Sequence variants of a minibinder against the toxin HigB

The target is a HigB family toxin from a type II toxin-antitoxin system of Enterobacterales.

Target sequence: MRLIGKQRLQVLSGTNPETDVWLSAWVAELTNAYWKDAKGVLDAFPRAQQIDNLCYVFFVRGIKSQGIKVTFQFERSIAVINQVVSK

Starting binder sequence: SLSPFELLLEEVLKKKGDEVVELLEEKGKDEAYVALGVFYFGDKMKKGEIEEARKVARKLKELAKKMEGEMRLFLEDAVKFMEEAIEEKEAQ

In silico complex, binder last:
């Protein structure tokens, strides 16, 4: 998918090596994905929180205190990174 | 059932480009409306309605110049996507 707003991920970069590795793999997974709906997203990321049909929160290394909120337009293969969420 | 964002998106996708430009002039500081503009662009490019898509791309570019910080970077990334997509389409 085409990712828009990748620069928002900078708040996570350089915090620790395990987060950097996870983030690189997550970005690659989304970039190379051709998901058509929620099933595609949740098959790849079963612990993602589905907000609605288009909007999902991905937890950094499964840590629920750090999430990445993404809104998809599946039919156009667009993913908008809305925000990084911390608790 | 559709979320509030999904309902608004369906409504926006029915609009003419000039109507979306006016909406973005009023609401374009809200990231949700920027995302609606991006999705409108994607829809119109896929349908071959390049001039409608171009109207939105120009408007988001104007808005990017008025923004600062994180919002400006987000808009600049969105505009980069749009300009690349238009350039690719027009090179065919």
């Amino acid at each position: 998918m085409r990712l828009i707003g990748k620069q928002r991920l900078q708040v996570l970069s350089g915090t620790n090596p395990e987060t950097d590795v996870w983030l690189s793999a997550w970005v690659a997974e989304l970039t190379n994905a051709y998901w058509k709906d929620a099933k595609g997203v949740l098959d790849a990321f079963p612990r993602a929180q589905q907000i609605d049909n288009l909007c999902y929160v991905f937890f950094v290394r499964g840590i629920k205190s750090q999430g990445i909120k993404v809104t998809f337009q599946f039919e156009r293969s667009i993913a908008v990174i809305n925000q990084v969420v911390s608790k | 059932s559709l979320s509030p964002f999904e309902l608004l998106l369906e409504e926006v996708l029915k609009k003419k480009g000039d109507e979306v430009v006016e909406l973005l002039e009023e609401k374009g500081k809200d990231e949700a409306y920027v995302a609606l503009g991006v999705f409108y662009f994607g829809d119109k490019m896929k349908k071959g309605e390049i001039e409608e898509a171009r109207k939105v791309a120009r408007k988001l570019k104007e808005l990017a110049k008025k923004m600062e910080g994180e919002m400006r970077l987000f808009l600049e990334d969105a505009v980069k996507f749009m300009e690349e997509a238009i350039e690719e389409k027009e090179a065919q």

Nothing here has been measured: every structure and every effect on binding is a model's prediction.

Relative to the starting design, our first parent sequence, is the F74D variant predicted to be a tighter or a looser binder?

Result: Far looser. F74, on binder helix 5, rests against the target's I4, G5, R8 and V80. With aspartate, the model finds no reliable bound arrangement, probably because a small, charged group cannot cover this largely nonpolar patch.

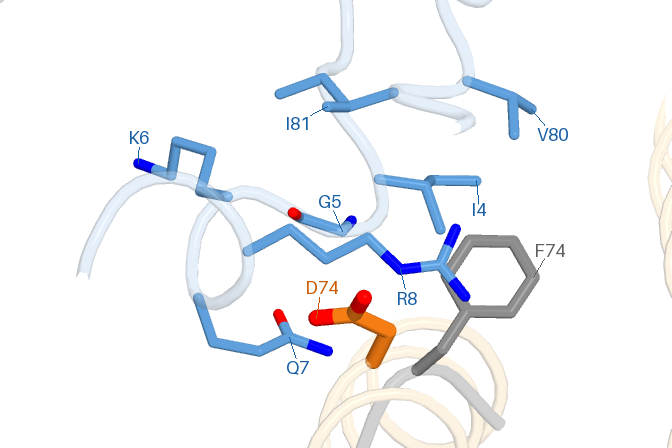
F74D overlaid on the parent's pose, with the old side chain gray, the new one orange, and target residues including I4, G5, R8 and V80 blue. Here and below, any dashes link polar atoms that lie close in one sampled model; the discussion ignores those that don't recur across predictions.

Is predicted binding preserved in the E6H variant?

Result: No, it is greatly reduced. E6, on binder helix 1, lies against the target's N53 and L54 and hydrogen-bonds to N53. Histidine removes a negative charge near the target's acidic D52, yet the complex becomes uncertain, suggesting that the ring fits poorly.

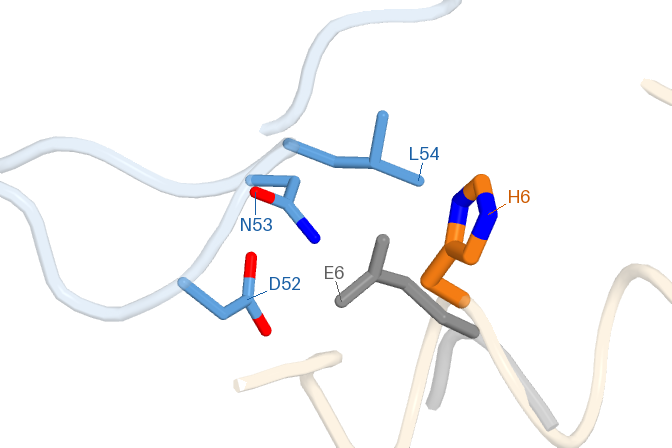
E6H overlaid on the parent's pose, beside target D52, N53 and L54.

In which direction does G42Y push modelled binding?

Result: Sharply downward. G42, on binder helix 3, only grazes the target's Q73, R76 and I78. The tyrosine variant cannot be placed with confidence, perhaps because the helix passes too close to the target to admit a bulky ring.

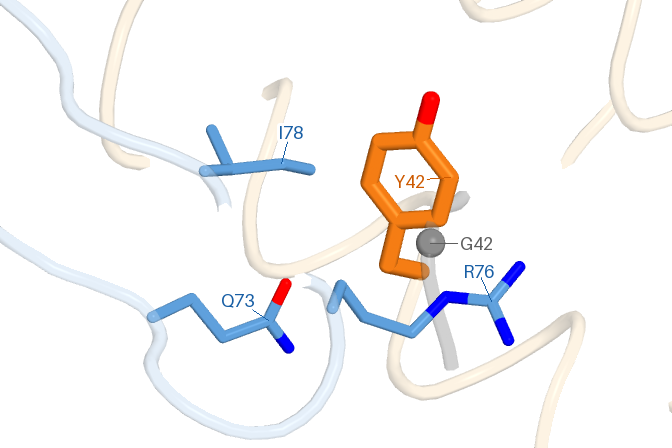
G42Y with target Q73, R76 and I78.

What is K46E likely to do to computed binding?

Result: Likely diminish it severely. The binder's K46 hydrogen-bonds to the backbone of target E75 and leans on target R76, despite sharing its positive charge. Glutamate might seem a better partner for arginine, but yields no convincing complex. It cannot donate that hydrogen bond and may be repelled by E75.

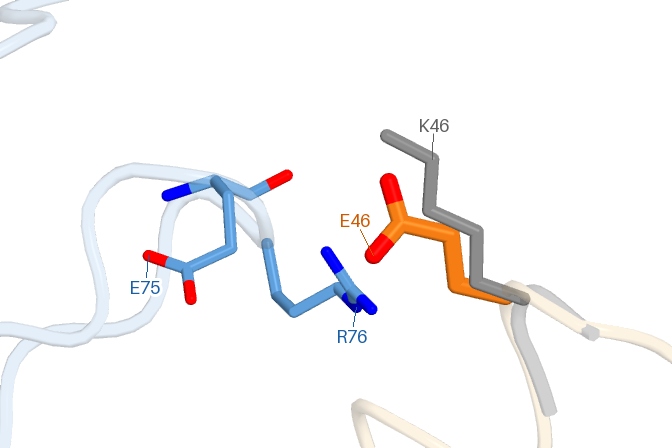
K46E overlaid on the parent's pose, beside target E75 and R76.

True or false: with K47E, the binder is no longer predicted to bind as well as the parent sequence.

Result: False; it is expected to bind about as well. K47, on binder helix 3, sits near the target's positive R76. Glutamate removes that pairing of like charges but makes no lasting contact, and the mutation is not kept.

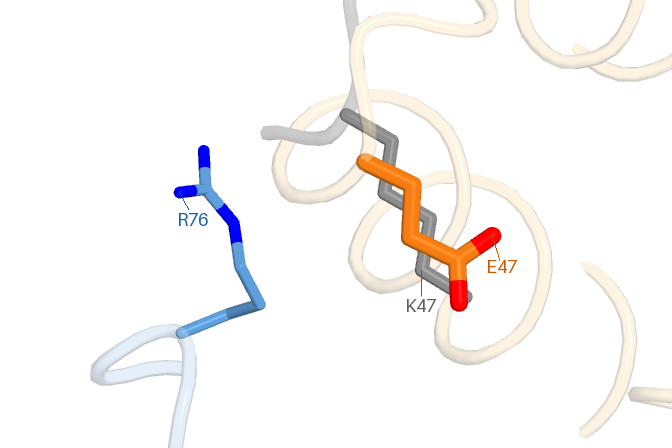
K47E with target R76.

Is the K47Q variant worth pursuing for predicted binding?

Result: Not for binding; the prediction is essentially unchanged. Glutamine also finds no steady partner on the target. Positive, negative and neutral side chains fare alike, so the charge near target R76 seems to matter little at this position. The starting design remains the parent sequence.

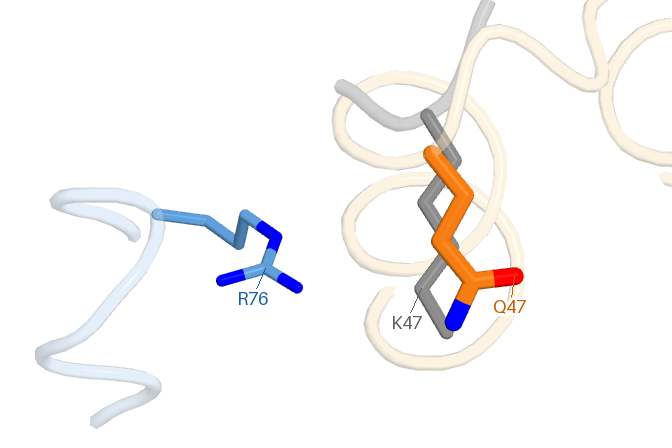
K47Q with target R76.

Relative to the parent sequence, is the V38I variant modelled as a tighter or a looser binder?

Result: Much tighter. V38, on binder helix 3, just brushes the target's I4 and I78, whereas isoleucine settles against target V80. The extra carbon plausibly fills a gap over these nonpolar strand residues. V38I enters the parent sequence.

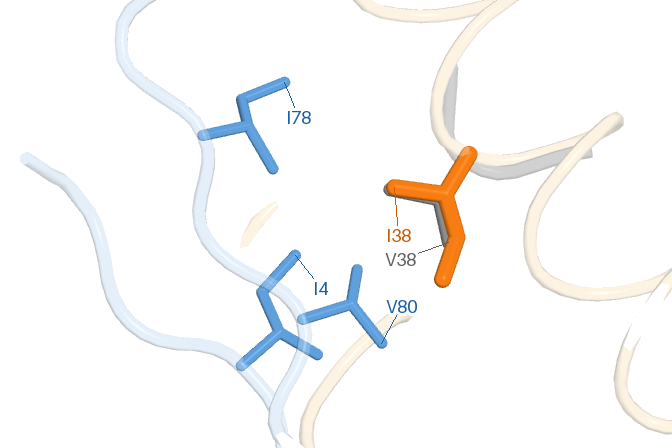
V38I with target I4, I78 and V80.

Does the F74I variant preserve predicted binding?

Result: No, it falls steeply. Without the binder's ring against target I4, G5, R8 and V80, no dependable complex emerges. Since isoleucine and aspartate both fare badly, being nonpolar appears insufficient; the site probably needs phenylalanine's size and flat face.

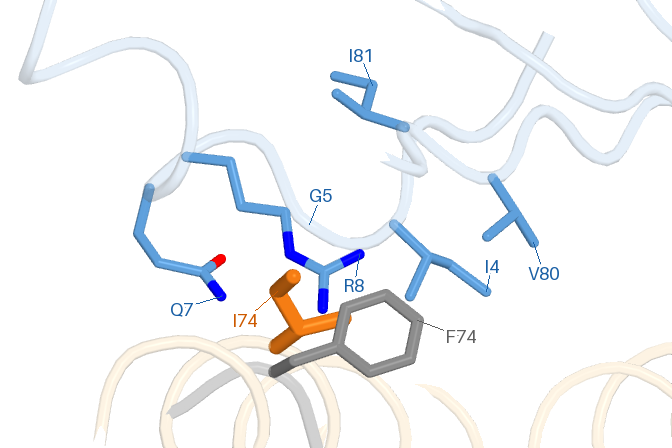
F74I overlaid on the parent's pose, with target residues including I4, G5, R8 and V80.

Which way does E31I move computed binding?

Result: Downward. E31, on binder helix 3, forms a salt bridge with the target's R8. Isoleucine touches target N82 instead, and the binder's L73 gains a backbone hydrogen bond with target Q7. These gains apparently do not repay the lost charge pair.

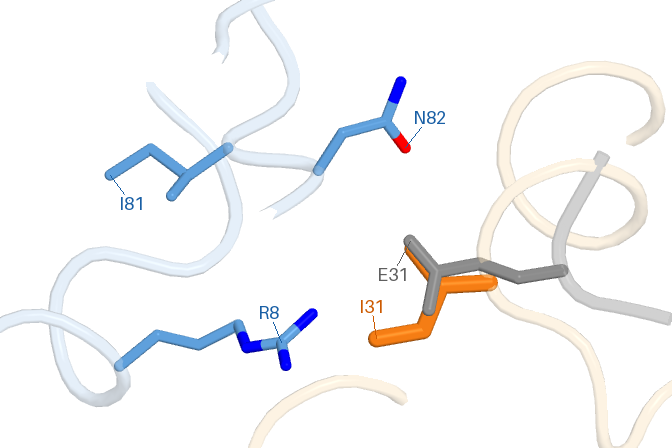
E31I with target R8, I81 and N82.

What should we expect E70D to do to binding?

Result: Enhance it, the model predicts. At this position on binder helix 5, both acids lie against the target's R8 and form a salt bridge with it, so the contacts do not explain the gain. E70D joins V38I in the parent sequence.

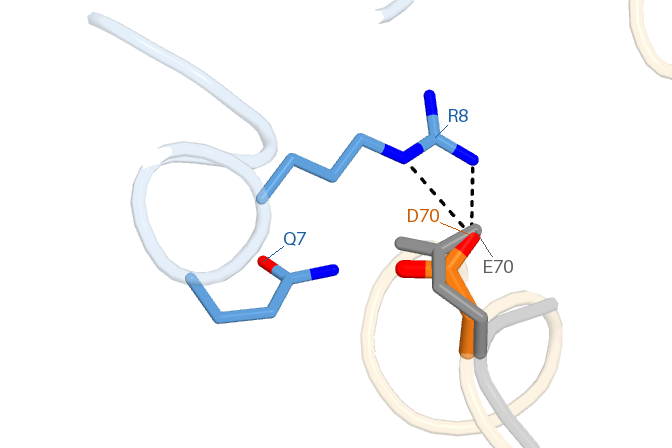
E70D with target Q7 and R8.

True or false: with D43H, predicted binding falls short of the parent sequence's.

Result: False; it is predicted to bind better. The binder's D43 pairs with target R76 in the starting design, but in the current parent it merely skims target Q73. Histidine rests against target E75 and hydrogen-bonds to it, probably suiting that acidic neighbour better than aspartate does. Meanwhile, the binder's I38 shifts its contact from target V80 to I78. D43H is carried forward too.

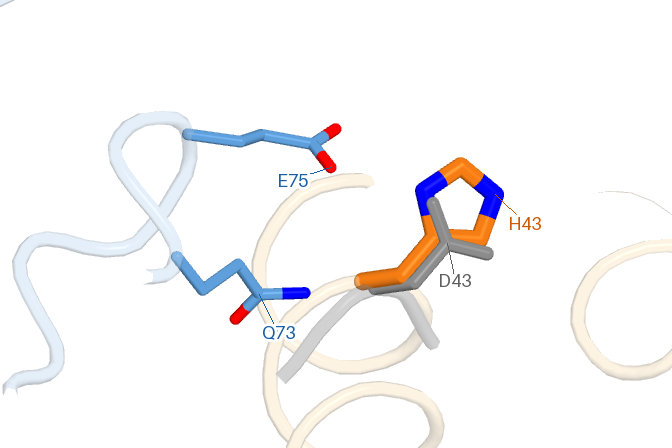
D43H with target Q73 and E75.

Going by the predictions, is the D77A variant worth pursuing?

Result: No, its modelled binding is far worse. D77, on binder helix 5, touches the target's I4 and hydrogen-bonds to the backbone of target G5. With alanine the binder has no clear placement, which suggests that this bond helps anchor the helix.

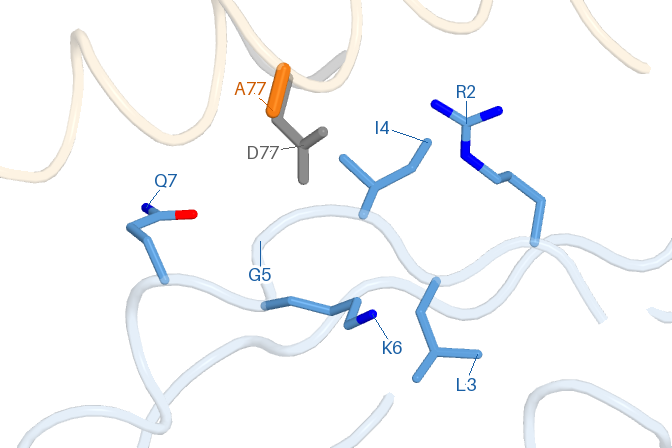
D77A overlaid on the parent's pose, beside target residues R2 through Q7.

Is the L73N variant predicted to hold the target more tightly or more loosely than the parent sequence does?

Result: More loosely. Leucine and asparagine at this site on binder helix 5 both lie against the target's Q7, so the contacts leave the loss unexplained. Leucine stays.

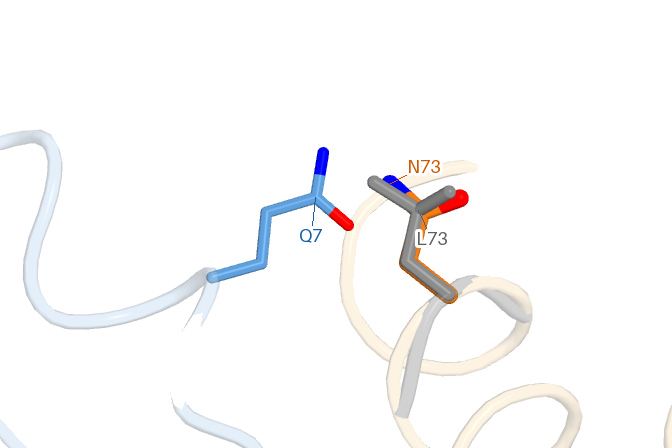
L73N with target Q7.

Is modelled binding preserved in the S3R variant?

Result: No, it is much reduced. S3, in a loop at the start of the binder, sits against the target's D52 and hydrogen-bonds to it. Arginine makes no stable contact despite its complementary charge, and the binder's E6 loses its packing against D52 as well. The spacing seems to suit a short side chain.

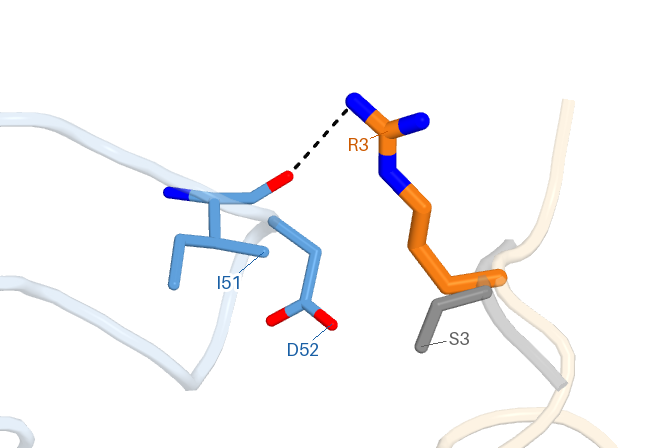
S3R with target I51 and D52.

In which direction does E84R push predicted binding?

Result: Strongly downward. E84, on binder helix 5, forms a salt bridge with the target's R2. Reversing the charge leaves no trustworthy bound structure, presumably because attraction turns into repulsion.

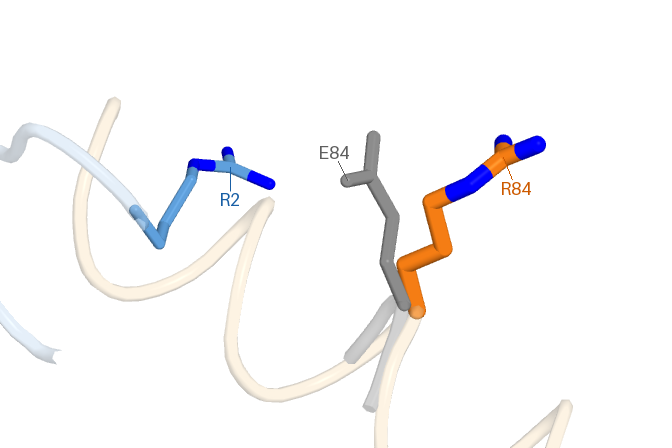
E84R overlaid on the parent's pose, beside target R2.

What is E6S likely to do to modelled binding?

Result: Likely diminish it. Serine keeps the hydrogen bond to target N53 but gives up glutamate's packing against target D52, N53 and L54. A contact gained between the binder's F5 and target T71 does not make up the difference. Taken with E6H, this suggests that glutamate's reach and shape outweigh its unfavorable charge.

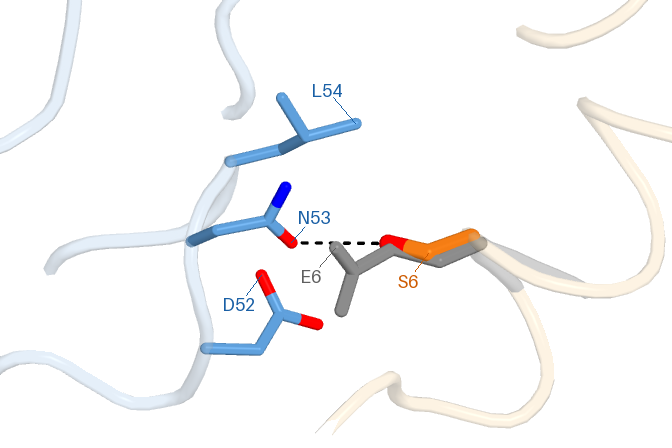
E6S with target D52, N53 and L54.

The best design overall is V38I/D43H/E70D, which has a confidently modelled interface and is predicted to bind far better than the starting design.

Final binder sequence: SLSPFELLLEEVLKKKGDEVVELLEEKGKDEAYVALGIFYFGHKMKKGEIEEARKVARKLKELAKKMEGDMRLFLEDAVKFMEEAIEEKEAQ

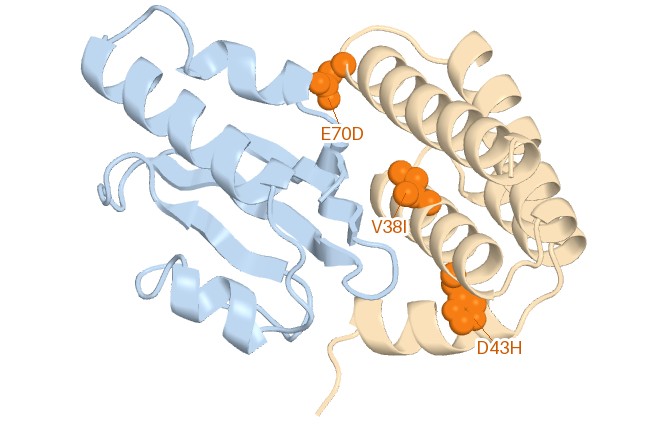
The whole final complex, with the target pale blue, the binder pale orange, and the side chains changed by V38I/D43H/E70D as orange spheres.

So what does this target want from a binder? The predictions favor close nonpolar cover over its strand residues I4, I78 and V80, with phenylalanine at binder position 74 and isoleucine rather than valine at 38. The binder's F39 and F81 share that surface, and its F5 meets target L54, though no variant tests these three.

Around that core, the predictions favor acids facing the target's arginines: binder E31 and D70 for R8, and binder E84 for R2. They also favor hydrogen bonds from the binder's S3 to target D52, its E6 to target N53, its H43 to target E75 and its D77 to the backbone of target G5. Lysine at binder position 46 and leucine at 73 outperform the replacements tried, while 47 tolerates either charge or none.

In the binder, the predictions argue against bulk at 42, a long side chain at 3, histidine or serine at 6, losing the ring at 74 or the acid at 31 or 77, and reversing the charge at 46 or 84. They give little support to choosing a mutation by nearby charge alone, without first asking what packing and hydrogen bonds the existing side chain supplies.